Sequence changes in a minibinder against a Roadblock/LAMTOR2 domain protein

The binder covers a largely hydrophobic surface of its target, a bacterial Roadblock/LAMTOR2 domain-containing protein. This surface comprises one face of a helix, the loop that follows it and a neighbouring strand. All structures and binding effects described here are model predictions, and none is an experimental finding.

Target sequence, which may be one domain of the protein: MVNETKSGAEILLGILNQMNQDANFPMSVLTDKEGLPIASAFSNGADPEKQSAVVAFLQKTAVQVSKQLGMDEIDEISFSYVDGQHLICRPFNIDSNRLILAIIVADREQSYRRITNRALAEIRNIWN

Starting binder sequence, 83 residues: MNASGVSGNAAAVVLFLLSAEMAELGLDERLIEEVLDRIERRNPDDPDVRRAVRFLKRNLDAVKKILPELVEEYAEIYRRYGQ

Folding the sequences together gives this model.
């Protein structure tokens, strides 16, 4: 029997890399709700563990806004950096697991939803 | 969005920024409104941020109750990954 040579993490990295290449995203990370990075793809200088923790914390503030301040559940969060880049966090569920796909978009007017939807579908296929 | 036109996304982001700033300054409830004003001034072209800042100010009692845990959690992230 010949084993696949790629781990689940390597396959996920491939999905993130292809998404970044197609959309010209400088960085993407897939993390769990506790901030543990599952996969990350970046051009340079990134700290994926720190980014995953920040992404998870941002999701926690979204939960607090919904639960404690009476707002509707938040589907997507975006965050603008000083240099004009935007972090987009898209939480999603696979079975009983809550995950977050986060990307950096270099141009605030760039459409990202269709290509991130494609990546999410590819990720779901691996998980199932 | 809620009935008041406040973006939940913007409210979550402003709460994130508030938590981060308070973690750096040390949590002091007397400074919450000043920090919120600072966040608004840093984002002058974003009406969603302005509305979110005003929303958090209107709900200051709730913000005060949830902020200590958020500040502590942010501080832990910084100690763990920012050193």
């Amino acid at each position: 029997m010949v084993n696949e040579t790629k781990s689940g993490a390597e396959i996920l990295l491939g999905i993130l890399n292809q998404m970044n290449q197609d959309a010209n995203f400088p960085m993407s990370v897939l993390t769990d709700k506790e901030g543990l990075p599952i996969a990350s793809a970046f051009s340079n200088g990134a700290d994926p563990e720190k980014q995953s923790a920040v992404v998870a914390f941002l999701q926690k503030t979204a939960v607090q806004v919904s639960k404690q301040l009476g707002m509707d559940e938040i589907d997507e969060i975006s965050f603008s950096y000083v240099d004009g880049q935007h972090l987009i966090c898209r939480p999603f569920n696979i079975d009983s697991n809550r995950l977050i796909l986060a990307i950096i978009v270099a141009d605030r007017e760039q459409s990202y939803r269709r290509i991130t939807n494609r990546a999410l579908a590819e990720i779901r296929n691996i998980w199932n | 969005m809620n009935a008041s036109g406040v973006s939940g996304n913007a409210a979550a982001v402003v709460l994130f920024l508030l938590s981060a700033e308070m973690a750096e300054l040390g949590l002091d409830e007397r400074l919450i409104e000043e920090v919120l004003d600072r966040i608004e001034r840093r984002n002058p072209d974003d009406p969603d941020v302005r509305r979110a800042v005003r929303f958090l100010k209107r709900n200051l009692d709730a913000v005060k109750k949830i902020l200590p845990e958020l500040v502590e959690e942010y501080a832990e992230i910084y100690r763990r990954y920012g050193q």

Binder helix 1 lies against V54, F57, L58, T61, A62 and V65 of the target helix and reaches I77, S78 and F79 of the target strand. Binder helix 4 follows the target helix from Q68 to E49, while F55 in binder helix 3 meets target L69 and M71. Each round makes one change to the parent sequence, meaning the best binder up to that point.

Round 1. G8->P replaces a glycine in binder helix 1 that only grazes target V65, M71 and I74. With this change in place, the binder is predicted to perform far worse than the parent sequence. No reliable bound arrangement emerges, so there are no contacts to explain the result. The parent stays as it is.

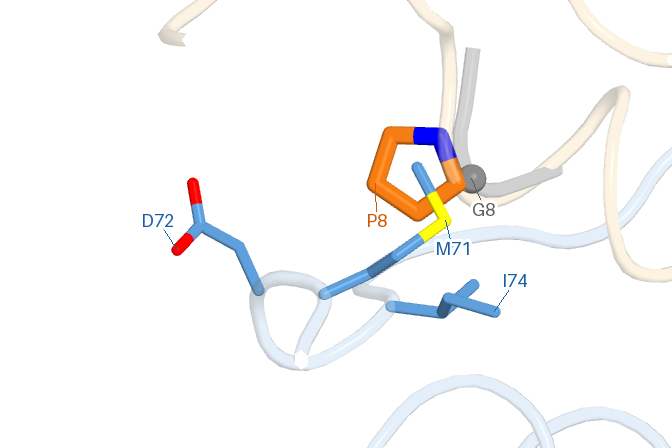
Binder change G8->P near target M71, D72 and I74, with the old side chain in gray, the new one in orange and target residues in blue. Only one of the repeated predictions is pictured each time, with dashes for its possible hydrogen bonds; the discussion ignores those that don't recur across predictions.

Round 2. L56->M alters a residue of binder helix 3 in marginal contact with target L69. Should it be adopted, the target is expected to be held more tightly. The methionine itself still only brushes L69, but binder A11 now packs against target M71, and binder I66 against target L69. The flexible, unbranched side chain may let its neighbours settle closer to this hydrophobic patch. The change is carried forward.

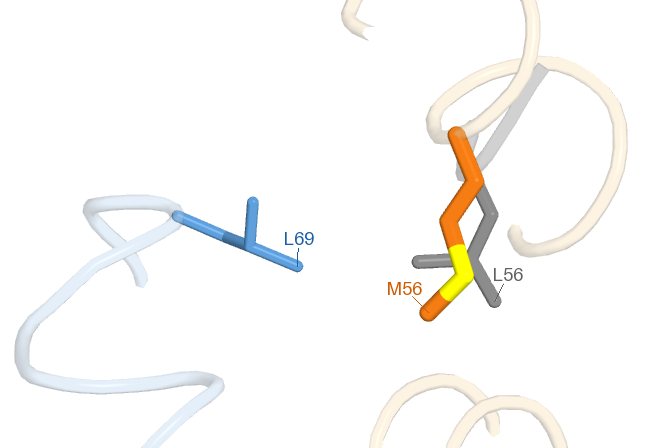
Binder change L56->M beside target L69.

Round 3. E69->R reverses the charge of a residue in binder helix 4 that forms a salt bridge with target K60. The predicted binding outlook is neutral. Arginine finds no lasting partner on the target, while binder V63 gains contact with target L69. The lost salt bridge may be worth little, as is common for exposed ion pairs, or the new contact may offset it. The parent keeps E69.

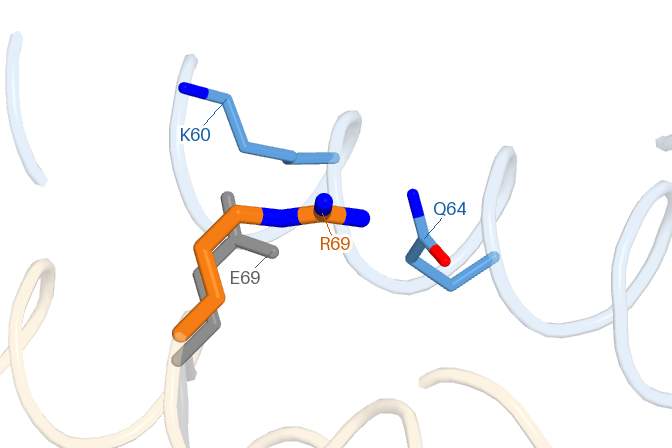
Binder change E69->R with target K60 and Q64.

Round 4. N43->R lengthens a binder loop residue that has no consistent contact with the target. Relative to the parent sequence, it strengthens the modelled association. Arginine forms a hydrogen bond to the backbone of target S80, so its longer reach probably supplies an extra attachment to the strand. The parent sequence now carries L56->M + N43->R.

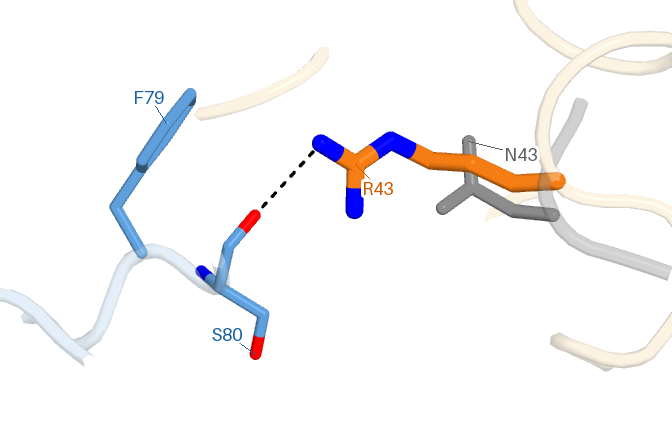
Binder change N43->R with target F79 and S80.

Round 5. L70->Y exchanges a leucine in binder helix 4 that rests against target F57, K60 and Q64. With tyrosine in place, the binder is predicted to fall far short of the parent sequence. It can no longer be placed on the target with confidence. A large, rigid ring may not fit the space that leucine fills, although no contacts are available to confirm this. The change is dropped.

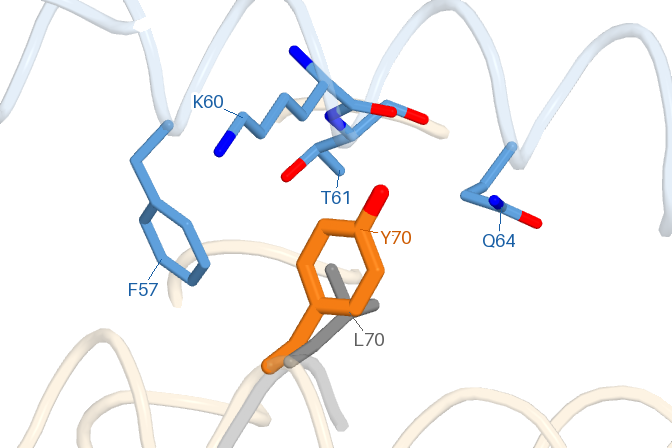
Binder change L70->Y with target F57, K60, T61 and Q64.

Round 6. G8->N puts a polar side chain on binder helix 1, where glycine lightly touches target V65, M71 and I74. Should it be adopted, the target is expected to be held more weakly. Asparagine packs against target M71 and I74 and hydrogen-bonds to the backbone of target D72, and binder N2 also reaches M71. However, binder I66 loses target L69. The local gains may come at a cost to the fit elsewhere, but the contacts do not settle the cause. The parent is unchanged.

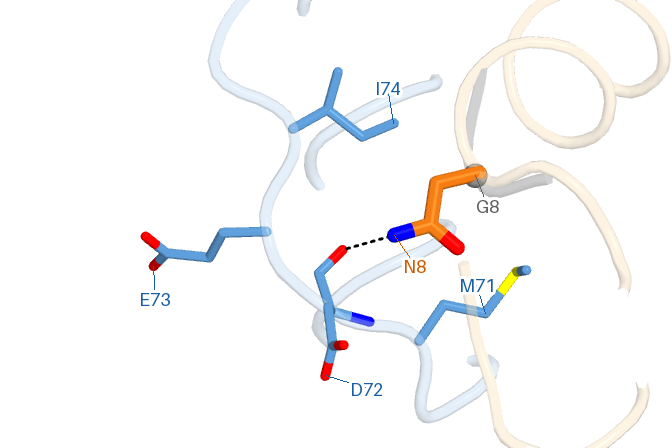
Binder change G8->N beside target M71, D72, E73 and I74.

Round 7. A12->L enlarges a residue of binder helix 1 that sits against target A62 and hydrogen-bonds through its backbone to target T61. The predicted binding outlook is strongly negative. Leucine contacts target T61, A62, I74 and I77, but the hydrogen bond is gone. Binder A11 and L15 lose target V65, and binder N9 shifts its packing from target I77 to S78. Despite added contacts from helix 4, the extra bulk probably wedges helix 1 out of its close fit. Alanine is retained.

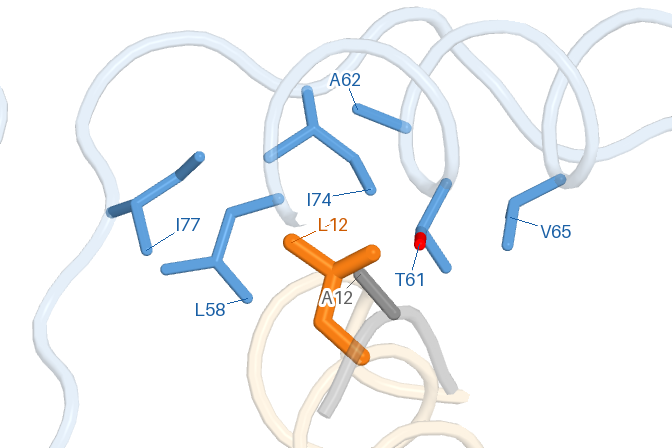
Binder change A12->L among target L58, T61, A62, V65, I74 and I77.

Round 8. F16->L replaces an aromatic residue of binder helix 1 that lies among target V54, F57, L58 and F79. Relative to the parent sequence, it greatly weakens the computed association. Leucine keeps F57 and L58 but reaches neither V54 nor F79. Binder A12 gains packing against target T61, while packing is lost at target V65 and K60. The phenyl ring appears necessary to span the target's helix and strand, and it stays.

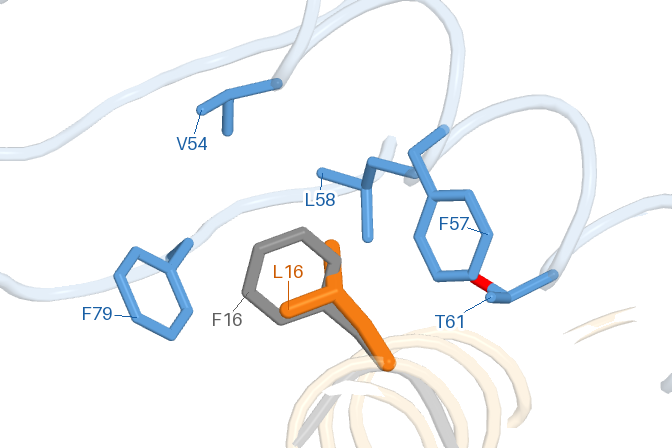
Binder change F16->L among target V54, F57, L58, T61 and F79.

Round 9. I66->D introduces a negative charge in binder helix 4, where isoleucine contacts target Q68 and L69. With aspartate in place, the binder is predicted to underperform the parent sequence by a wide margin. The new residue touches target Q64 and Q68 but leaves L69, and binder R43 loses its hydrogen bond to target S80. A carboxylate is costly to strip of water and is probably a poor partner for the target leucine. The change is discarded.

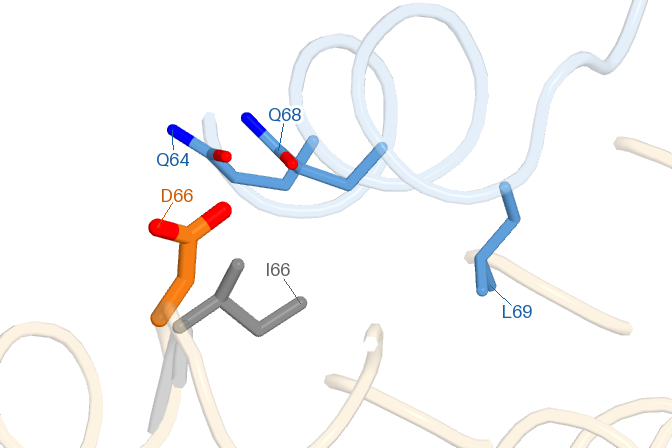
Binder change I66->D with target Q64, Q68 and L69.

Round 10. A11->V adds two methyl groups to a residue of binder helix 1 that meets target V65 and M71. Should it be adopted, a weaker hold on the target is predicted. Valine keeps both partners and binder N2 gains target M71, but binder L15 loses target V65 and binder R43 no longer bonds to target S80. Valine is bulkier and less suited to a helix than alanine, and either property could disturb the fit. The parent keeps A11.

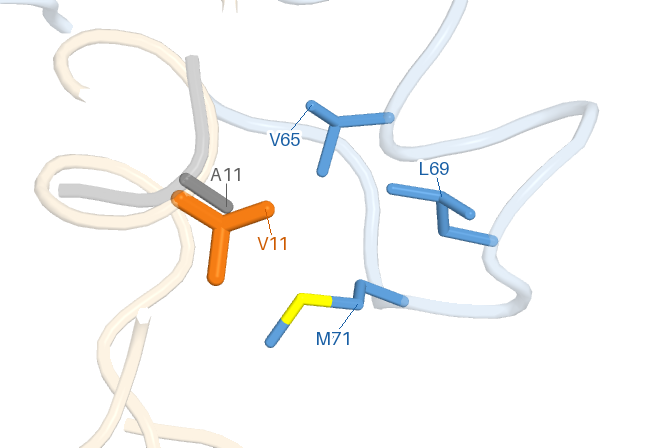
Binder change A11->V with target V65, L69 and M71.

Round 11. L70->H places an imidazole ring in binder helix 4, where leucine touches target F57, K60 and Q64. The computed outlook for binding is strongly negative. Histidine contacts target F57, T61 and Q64, and binder I66 gains Q64. In binder helix 1, N9 loses target I77, F16 loses target V54, and A12 loses its hydrogen bond to target T61. The polar ring seems to intrude near T61 and unsettle helix 1. Leucine remains.

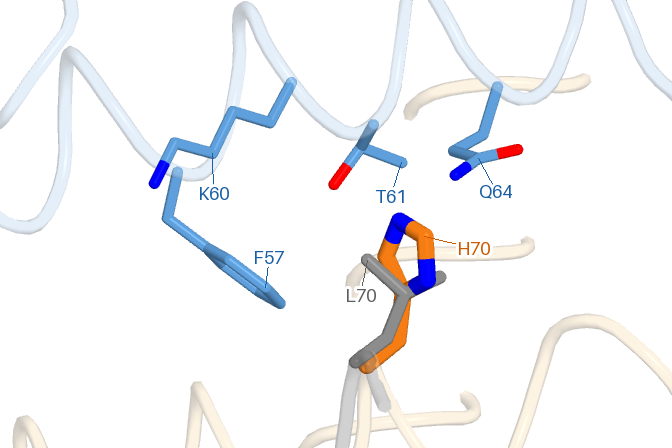
Binder change L70->H with target F57, K60, T61 and Q64.

Round 12. L70->F substitutes a nonpolar ring for the same binder leucine, next to target F57, K60 and Q64. Relative to the parent sequence, it sharply weakens the predicted association. Phenylalanine keeps these partners and adds target T61, while binder I66 loses target L69. Since tyrosine, histidine and phenylalanine all fare badly, ring shape is a likelier cause than polarity alone. The change is not kept.

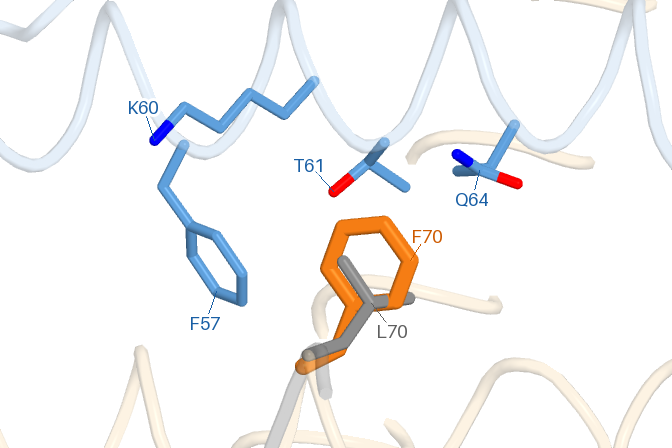
Binder change L70->F with target F57, K60, T61 and Q64.

Round 13. N9->R replaces an asparagine in binder helix 1 that packs against target I77 and hydrogen-bonds to the backbone of target S78. With arginine in place, the binder is predicted to do far worse than the parent sequence. The model finds no dependable binding geometry. The short amide plausibly matches the strand backbone in a way that a long, charged side chain cannot. Asparagine is retained.

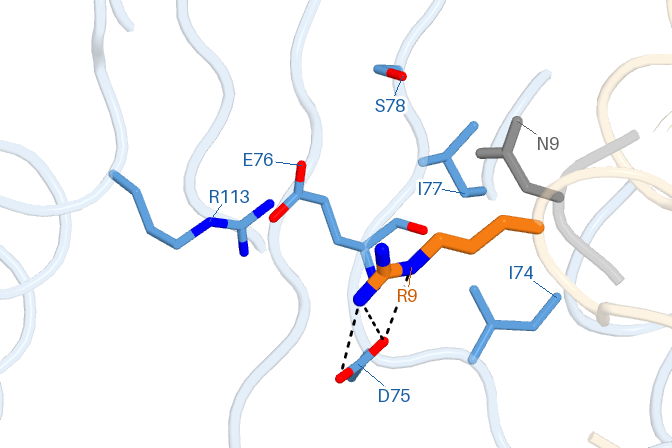
Binder change N9->R with target I74, D75, E76, I77, S78 and R113.

Round 14. V13->S puts a small polar residue in binder helix 1, where valine lies against target F79. Should it be adopted, the target is expected to be held less tightly. Serine still touches F79, and no other contact changes. Its hydroxyl group probably covers the aromatic ring less favorably than the methyl groups of valine do. The parent keeps V13.

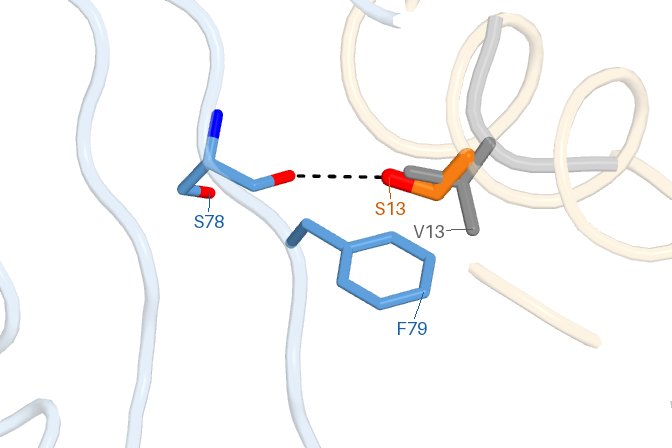
Binder change V13->S with target S78 and F79.

Round 15. G8->P is made again, now in the parent carrying L56->M + N43->R, where the helix 1 glycine still skims target V65, M71 and I74. The predicted binding outlook is positive. Proline packs against target M71 and I74, although binder L70 loses target K60. Proline is often tolerated near the start of a helix, and here it offers the target loop a nonpolar surface. The contrast with round 1 suggests that its benefit depends on the surrounding sequence, though neither earlier change can be singled out. The change is carried forward.

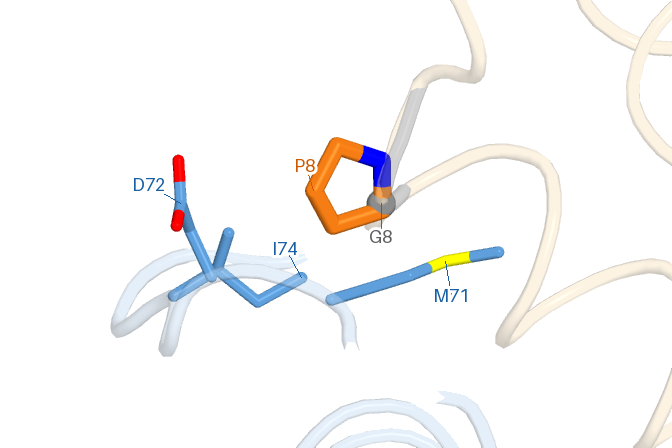
Binder change G8->P with target M71, D72 and I74.

Round 16. V63->G removes a side chain from binder helix 4 that makes only faint contact with target L69. Relative to the parent sequence, it severely weakens the modelled association. No trustworthy complex is obtained. So slight a contact hardly explains the loss; more likely, glycine loosens the helix or the binder's own packing. Valine stays.

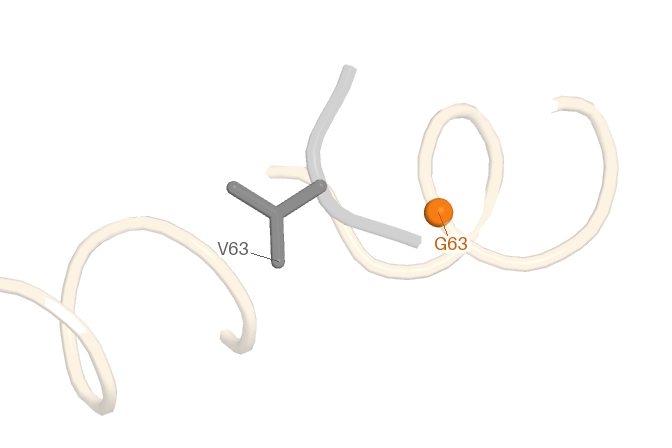
Binder change V63->G, with no target residue close enough to be drawn.

The best design carries G8->P + N43->R + L56->M. It is predicted to bind far better than the starting design, and its interface is modelled with confidence.

Final binder sequence: MNASGVSPNAAAVVLFLLSAEMAELGLDERLIEEVLDRIERRRPDDPDVRRAVRFMKRNLDAVKKILPELVEEYAEIYRRYGQ

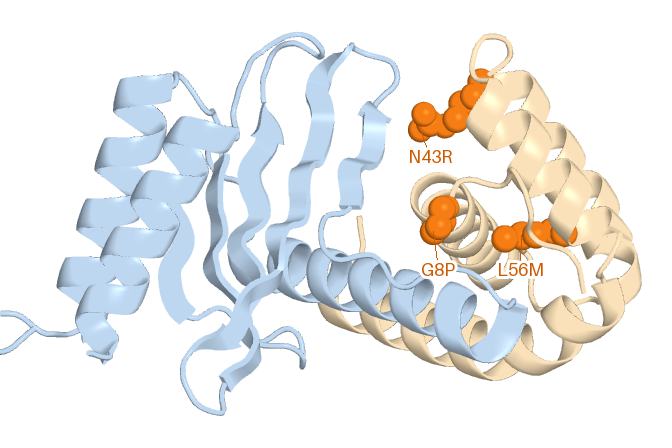
The final complex, with the target in pale blue, the binder in pale orange and the side chains of G8->P + N43->R + L56->M as orange spheres.

The predictions favor a close hydrophobic fit along binder helix 1. This calls for an aromatic F16 spanning target V54, F57, L58 and F79, a nonpolar V13 against target F79, and small alanines at binder positions 11 and 12. In binder helix 4, they favor aliphatic side chains, with I66 against target Q68 and L69, and L70 against target F57 and Q64.

At the target strand, the favored contacts include backbone hydrogen bonds, from the short binder N9 to target S78 and from the long binder R43 to target S80. Methionine is preferred to leucine at binder position 56, near target L69. Binder P8 against target M71 and I74 is favored in the sequence that already has M56 and R43, but not in the starting one. The salt bridge from binder E69 appears dispensable.

In the binder, the predictions argue against rings at position 70, added bulk at 11 or 12, a smaller side chain at 16, asparagine at 8, arginine at 9, serine at 13, aspartate at 66 and glycine at 63. Extra contacts at one position do not by themselves improve predicted binding, and they need to be weighed against the fit of the whole interface.